# An antibody Fv against the protein component of ribonuclease P

The target was the protein component of ribonuclease P from Betaproteobacteria, or possibly one domain of it. The site lay where a helix meets neighbouring strands and loops, a surface mixing hydrophobic side chains with arginines.

Target sequence: MDVLNPENLDFSFPDKRRLHAAAEFSQVFAARRVLRGSFFNLHYLAVRPTALPAGIGARIGLVVAKKLARRAVQRNLLKRLAREAFRHAHGGLPPYDLVLRLSRPVAGSLQAETRHAWRADIDQLLGRLAGLAQRQGQN

Starting Fv: VH: QVQLQESGPGLVKPSQTLSLTCTVSAYSISDGDFWNWIRQHPGKGLEWIGYINFVGITNYNPSLKSRVTISRDTSKNQFSLKLSSVTAADTAVYYCARIDVGKRNESWGQGTTLTVSS VL: DIQMTQSPSSLSASVGDRVTITCRASQNIGDYLAWYQQKPGKVPKPLIYSASNLYSGVPSRFSGSGSGTDFTLTISSLQPEDVATYFCHQVYLGTETFGAGTKLELK

Structure prediction before any mutation:
Amino acid sequence: MDVLNPENLDFSFPDKRRLHAAAEFSQVFAARRVLRGSFFNLHYLAVRPTALPAGIGARIGLVVAKKLARRAVQRNLLKRLAREAFRHAHGGLPPYDLVLRLSRPVAGSLQAETRHAWRADIDQLLGRLAGLAQRQGQN
Amino acid sequence: QVQLQESGPGLVKPSQTLSLTCTVSAYSISDGDFWNWIRQHPGKGLEWIGYINFVGITNYNPSLKSRVTISRDTSKNQFSLKLSSVTAADTAVYYCARIDVGKRNESWGQGTTLTVSS
Amino acid sequence: DIQMTQSPSSLSASVGDRVTITCRASQNIGDYLAWYQQKPGKVPKPLIYSASNLYSGVPSRFSGSGSGTDFTLTISSLQPEDVATYFCHQVYLGTETFGAGTKLELK
């Protein structure tokens, strides 16, 4: 399973708030830091190896492997939910590089309960990251 | 308990390619962690060769990168090392290891001795 | 490339002594450091992860401290079974480096 395969990477977030290259995804994974959710894992890199301009804030990439979400409508919904959750949470997030990765096969149907569960999982992961960064912000 | 076992030849001739395989039990190599090759020359310290991680991304020691390939076969739950153009300087004990400094998921194989000799 | 400078290279101490081994990284590696113990003819055994957290089954006389560039492994009261070589290991961002090791012997 090659995460760097372009078909598994999402570059649809706003330019200044997205990871631009497969190498940036690789660096986030190499940080070896992850918050695990019910459907997603949130990988994070707290200290960027290359400084970015002030005001950039958090950046995010999304990984949705086709074997875990076989239908395009499922993948497109996951991308939209992640984008909206990240946009809503952004001002409260530390200036980390993030990768949100689908970690479980999704059900075949797209019921409202499933969509709510996915969104809730993303929200709690982003909330946990913000909380963790607050406890570490004194350093 | 996660267990790792190295397999491969004990003797390789100069200029050949070393090929080692690590078989992992009780944990899927695609579920998490970093799957490493590390070597130790006689009477010396540890040298990191490289890893393949749970999503298939590889990273190599820059001093060895031109000669190293690490790959995996997730259906057999194995990962492998190839080191090309070996010389006597590549004689060492070779370990495979599951290494995750951020968690308590650390496991090492017993090591396999490789000798490069005419 | 991140260099790890480990000191001392060898050390002699008596049972009951406090032993201190240090590693310095050539750049800030946060807490991305582990410590290992290796006895002759044996595989390395993990002691400390994330600079200061003790692995299960490791005696409480072992402790780790530091962050950023300077790290310390401490044995509060040396025991005979602690005779070994000790290595630090950094895993920051894609490459890994072991320290050269510290050979610990009894006086």

Structures and outcomes alike were computed, with each verdict resting on a predicted interface and none on an experiment. Each candidate was built on the best design so far, called the template, and compared with it. Numbering runs sequentially along each chain, not by an antibody scheme, and binder residues are marked VH or VL.

In the starting model, VH F34, F54, V55 and I57 gathered around target F29. VL Y32 and L93 lay against target A31, while VL E96 and D31 formed salt bridges with target R32 and R33, respectively.

## The target helix and the loops around it

Owing to VH I57->M, the complex was predicted to strengthen. In CDR-H2, the isoleucine had rested on target L4, S26 and F29. Methionine kept S26 and F29 and exchanged L4 for F25, another residue of the helix. Its unbranched, flexible side chain probably followed the helical surface more closely. This candidate became the template.

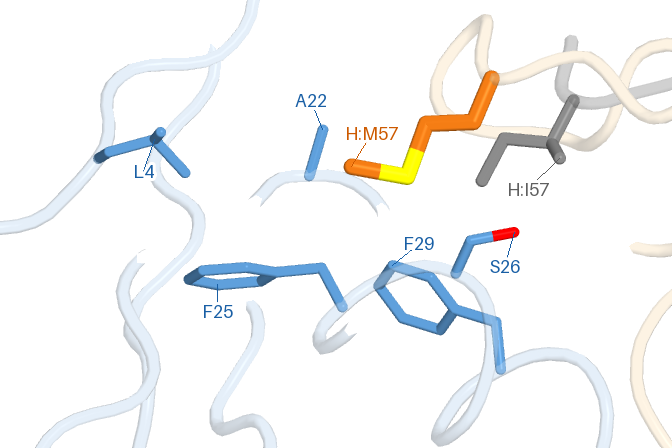
VH I57->M beside target L4, F25, S26 and F29, with the old side chain gray, the new one orange and the target's residues blue. Each close-up shows one of several predicted models, with close polar atoms joined by dashes; a bond that most other predictions lack is treated as absent in the text.

Carrying VH S30->N and VL Y32->W, the binder formed a predicted interaction weaker than the template's. VH S30, in CDR-H1, had made a backbone hydrogen bond to target R101, whereas asparagine only grazed target K67 and R101. In CDR-L1, tryptophan spread over target A31, R32 and R33 but lacked the tyrosine's hydrogen bond to the A31 backbone. VL L93 also picked up target Q27. The added packing may not have repaid the lost polar contacts, though neither substitution could be blamed alone. Both were dropped.

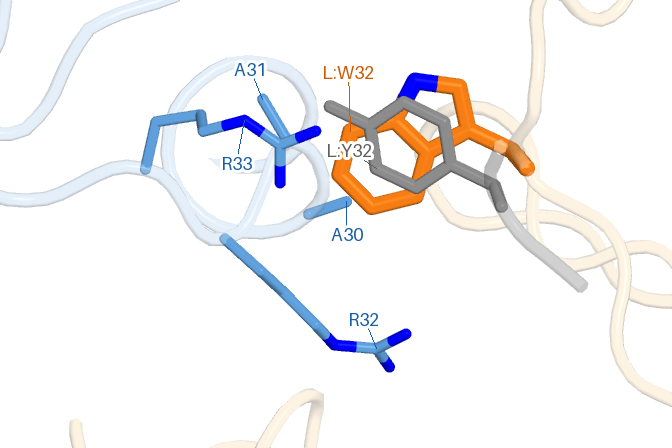
VL Y32->W with target A30, A31, R32 and R33.

The pairing of VH F34->T and VH G102->W was a large loss for predicted binding. VH F34, in CDR-H1, had covered target F29, A30 and R32, while VH G102, in CDR-H3, had no lasting contact. The candidate could not be placed reliably on the target, so its new contacts were unknown. Removing a central ring or inserting a very bulky one could each have been responsible. The template was kept.

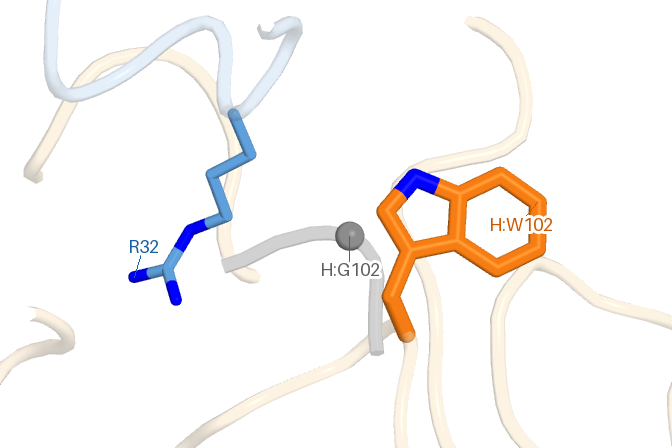
VH G102->W near target R32, with the candidate laid onto the template's pose.

With VH F34->Y alone, the modelled complex weakened. Tyrosine still lay against target F29 and R32 and added a hydrogen bond to the F29 backbone, but it lost target A30. Elsewhere, VH D100 gained a salt bridge with target R36, and VH V101 reached target V34. These gains did not explain the decline, although fitting a hydroxyl into a snug, largely nonpolar spot may have carried a cost. Phenylalanine stayed.

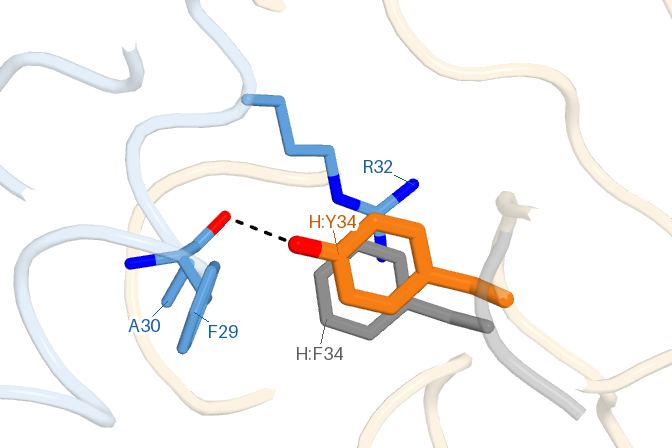
VH F34->Y with target F29, A30 and R32.

Carrying VH N53->Y, the binder was expected to engage the target far more weakly than the template did. The asparagine, in CDR-H2, had only brushed target F29, and the tyrosine candidate yielded no dependable binding geometry. So light a contact did not account for so large a drop. Perhaps the asparagine supported the loop's shape, or there was no room for a ring. The substitution was rejected.

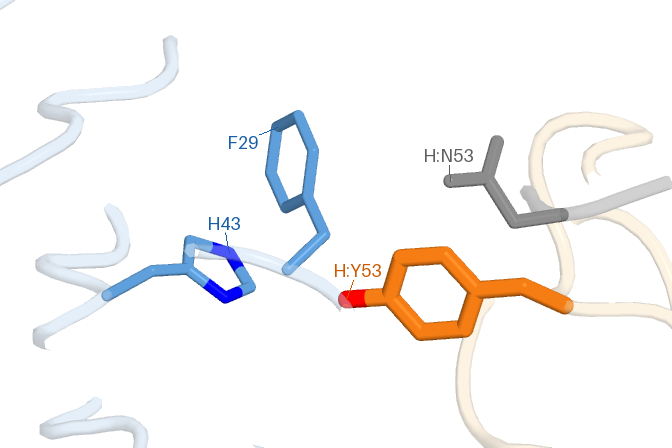
VH N53->Y near target F29 and H43.

VH V55->N was a large loss for computed binding. The valine, also in CDR-H2, had sat against target F29 and R101, and with asparagine the model settled on no convincing arrangement. An amide is close to valine in size but needs hydrogen-bond partners, so it was probably a poor neighbour for the target's phenyl ring. Valine was retained.

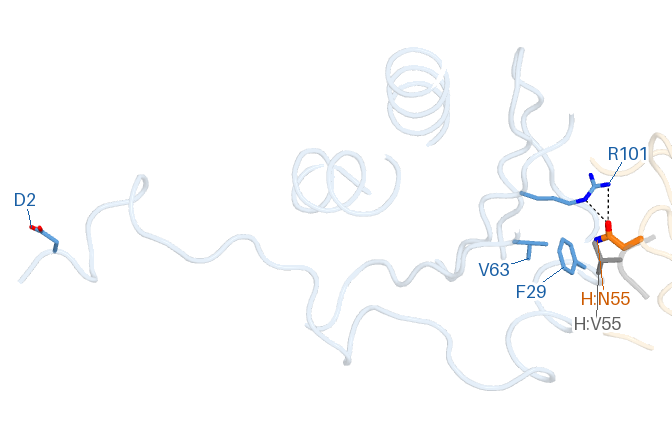
VH V55->N with target D2, F29, V63 and R101.

Owing to VH F34->V and VL Y32->W together, the predicted complex weakened sharply. The template's contacts from VH F34 to target F29, A30 and R32, and from VL Y32 to target A31, gave way to an uncertain placement. The same tryptophan had allowed a defined complex in an earlier candidate, which cast suspicion on the loss of the VH ring without isolating it. Neither substitution was kept.

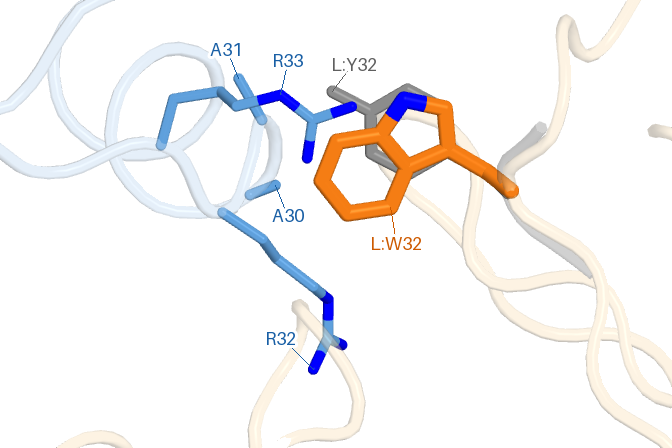
VL Y32->W near target A30, A31, R32 and R33, with the candidate laid onto the template's pose.

Carrying VH F54->L, the binder formed a modelled interaction that about matched the template's. In CDR-H2, the phenylalanine had touched target F29, H43 and R101. Leucine held F29 and R101 but let go of H43, while VH M57 gained target A22. Hydrophobic bulk apparently mattered more here than aromaticity. With no clear advantage to leucine, the template kept phenylalanine.

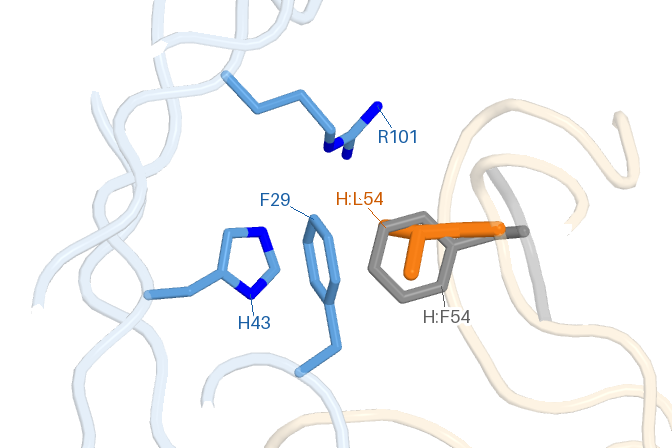
VH F54->L with target F29, H43 and R101.

## The light-chain loops and the heavy-chain rim

The combination of VL Y32->F and VL L93->F was a large loss for predicted binding. VL Y32 had hydrogen-bonded to the backbone of target A31, and VL L93, in CDR-L3, had nestled among target A30, A31, L45 and P49. No trustworthy complex emerged. One substitution removed a hydroxyl and the other put a rigid ring where leucine had fitted, and their effects could not be separated. Both were discarded.

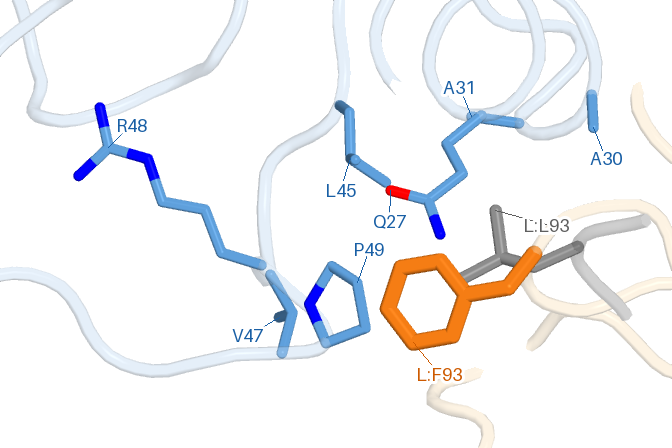
VL L93->F with target Q27, A30, A31, L45, V47 and P49.

With VH S30->A, the computed complex stayed about as strong as before. Alanine preserved the serine's backbone hydrogen bond to target R101, suggesting that the hydroxyl contributed little. Asparagine had lost that bond earlier, but alongside another substitution, so only a small side chain was shown to be tolerated. Serine remained in the template.

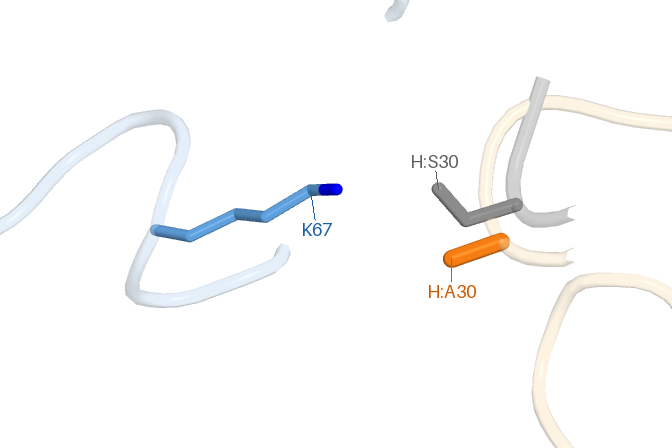
VH S30->A near target K67.

Carrying VL E96->L, the binder formed a predicted interaction far weaker than the template's. The glutamate, in CDR-L3, had made a salt bridge with target R32, and without it the Fv had no well-defined position. Leucine could offer the arginine neither a countercharge nor a hydrogen bond. As a lone substitution, this was good evidence that the charge pair anchored the modelled interface. Glutamate stayed.

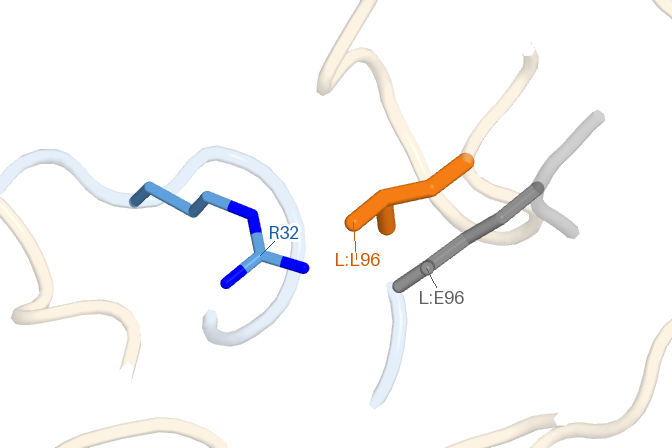
VL E96->L with target R32.

Together, VH V55->Y and VH N59->F were a large loss for modelled binding. Tyrosine kept the valine's contacts with target F29 and R101 and added hydrogen bonds to target N41 and H43. Further along CDR-H2, phenylalanine traded the asparagine's hydrogen bond to target S26 for packing on target A30. VL Y92 gained target V47, and VL L93 gained target Q27. However, VH F54 came away from target F29 and H43, and VH M57 from target F25. The added bulk seemed to have displaced neighbours that already fitted well, and the pair was rejected.

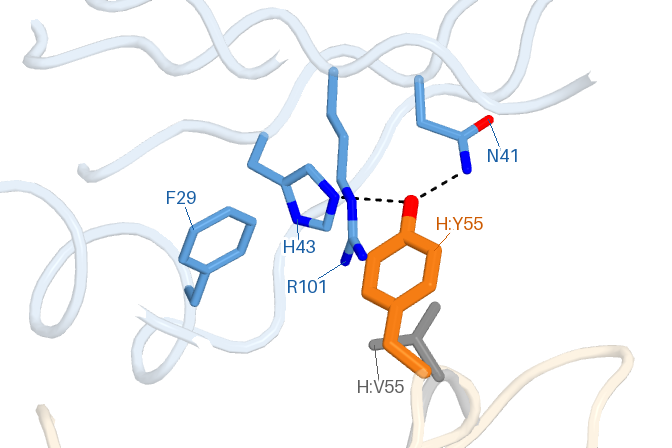
VH V55->Y with target F29, N41, H43 and R101, with the template laid onto the new pose.

Owing to VL D31->V and VL Y32->F, the complex was predicted to weaken greatly. These CDR-L1 residues had supplied a salt bridge to target R33 and a hydrogen bond to the backbone of target A31. Neither new side chain could make such bonds, and the binding mode became uncertain. Polar contacts along this edge probably mattered, although the share of each was unknown. The template was unchanged.

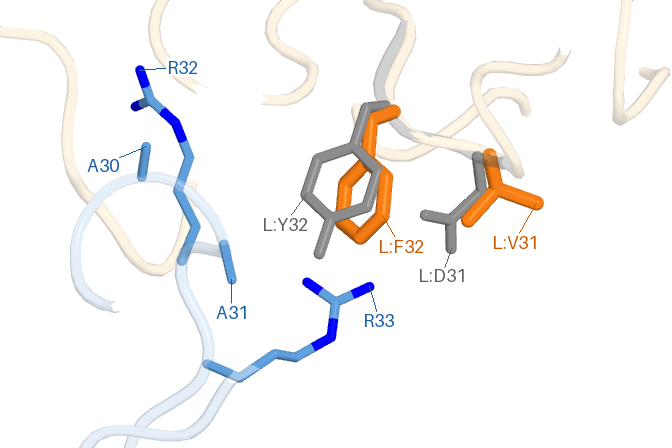
VL Y32->F and VL D31->V near target A30, A31, R32 and R33, with the candidate laid onto the template's pose.

## CDR-H3 and its neighbours at target R32 and R33

Carrying VH G102->L, the binder formed a predicted interaction stronger than the template's. Glycine had made no steady contact, whereas leucine lay against target R32 and R33. An arginine has a nonpolar stem beneath its charged tip, and a medium-sized aliphatic side chain could plausibly cover those stems while leaving the tips free for salt bridges. This candidate became the template.

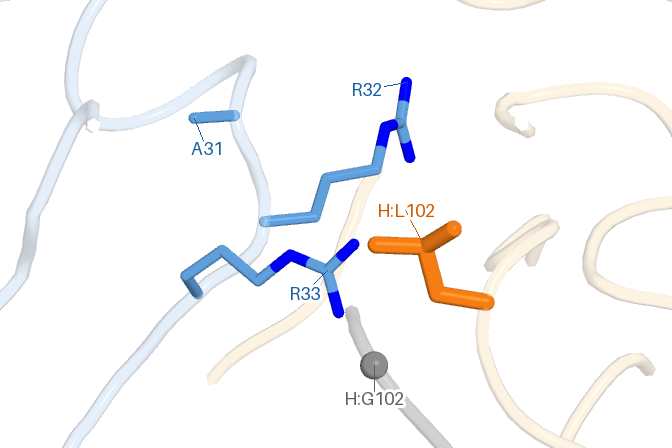
VH G102->L with target A31, R32 and R33, with the previous template laid onto the new pose.

The pairing of VH L102->Y and VL Y92->M was a large loss for computed binding. The new VH tyrosine left target R32 and R33 for target V34, packing on it and hydrogen-bonding to its backbone. In CDR-L3, methionine lost the old tyrosine's faint touch on target V47. VL Y32 gained target R33, but VH V55 lost target R101, and VH I99 lost its backbone hydrogen bond to target R32. A ring at VH 102 may have shifted the loop, though both aromatics tried there came with a second substitution. Neither change was adopted.

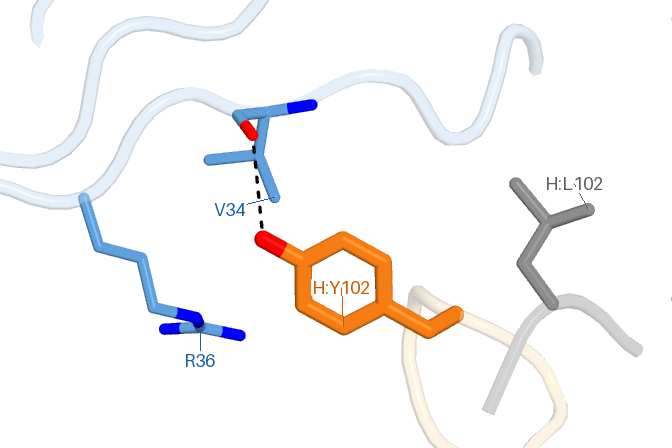
VH L102->Y with target V34 and R36, with the template laid onto the new pose.

Owing to VH R104->Q and VL V91->Y, the modelled complex strengthened. In CDR-H3, the arginine had no stable contact, and glutamine just reached target R32. In CDR-L3, tyrosine packed on R32 as valine had. The surroundings rearranged: VH I99 and V101 now packed on R32, VH F34 and L102 left it, and VH I99 lost its backbone hydrogen bond to it. VH N59 hydrogen-bonded to target S26. Removing a positive charge near the target's arginine may have helped, as may offering it an aromatic face, but the credit could not be divided. Both substitutions entered the template.

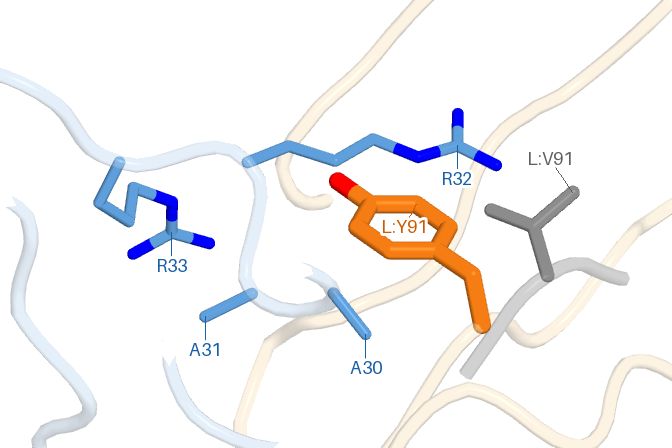
VL V91->Y with target A30, A31, R32 and R33.

Carrying VL S50->Q, the binder formed a predicted interaction roughly equal to the template's. The serine, in CDR-L2, had hydrogen-bonded to target R33. Glutamine instead bonded to the backbone of target R32 and packed on R33, while VL Y32 lost its own contact with R33. This looked like an even exchange, and serine was kept.

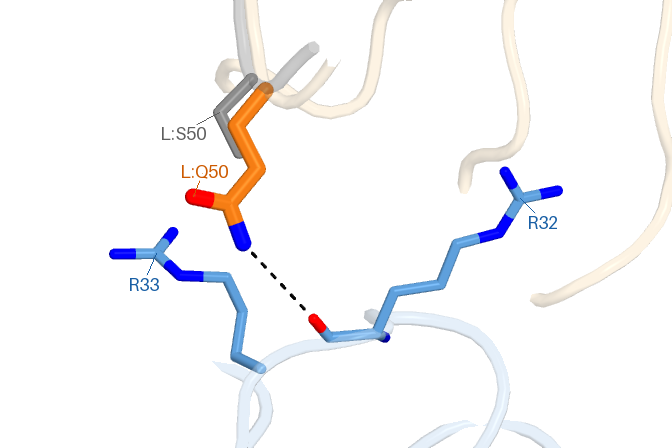
VL S50->Q with target R32 and R33.

## The assembled interface

The best design overall carried VH I57->M, VH G102->L, VH R104->Q and VL V91->Y. Its predicted binding was far better than that of the starting Fv, and its interface was modelled with confidence.

Final Fv: VH: QVQLQESGPGLVKPSQTLSLTCTVSAYSISDGDFWNWIRQHPGKGLEWIGYINFVGMTNYNPSLKSRVTISRDTSKNQFSLKLSSVTAADTAVYYCARIDVLKQNESWGQGTTLTVSS VL: DIQMTQSPSSLSASVGDRVTITCRASQNIGDYLAWYQQKPGKVPKPLIYSASNLYSGVPSRFSGSGSGTDFTLTISSLQPEDVATYFCHQYYLGTETFGAGTKLELK

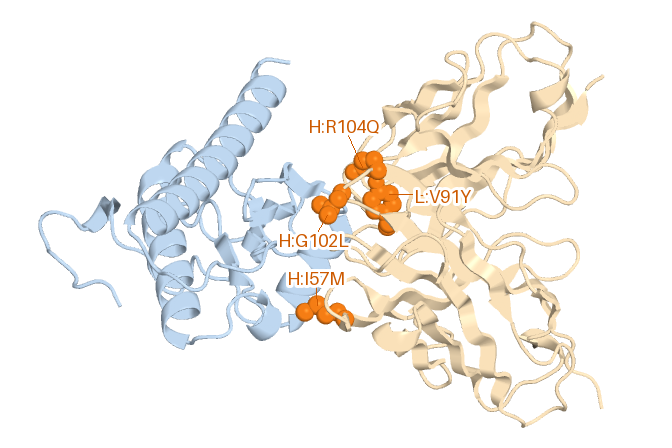
The whole final complex, with the target pale blue, the binder pale orange and the side chains that differ from the start shown as orange spheres.

Some contacts had moved along the way. In the final model, VH L102 rested on target V34 and R36, VL Y32 hydrogen-bonded to the backbone of target A46, and VH D31 formed a salt bridge with target R101.

## What the target wants from a binder

The predictions favored a hydrophobic cluster around target F29: phenylalanine at VH 34, phenylalanine or leucine at VH 54, compact valine at VH 55 and flexible methionine at VH 57 along the helix.

They also favored meeting the target's arginines with both charge and packing. The best-supported charge was VL E96 opposite target R32, with VL D31 opposite target R33 tested only in a pair. Leucine suited VH 102, and tyrosine at VL 91 with neutral glutamine at VH 104 helped in combination. VL Y32 and L93, which covered the surface around target L45, were best left in place, though neither was varied alone. VH 30 accepted serine or alanine, and VL 50 serine or glutamine.

The predictions disfavored a more polar side chain at VH 34 or 55, a tyrosine at VH 53, and hydrophobic replacements for the acidic VL residues. Pairs of substitutions that put aromatics at VH 55 and 59, or at VH 102, also fared badly. New hydrogen bonds did not ensure better predicted binding, and the models favored added contacts that left the packing on target F29 and the salt bridge to target R32 intact.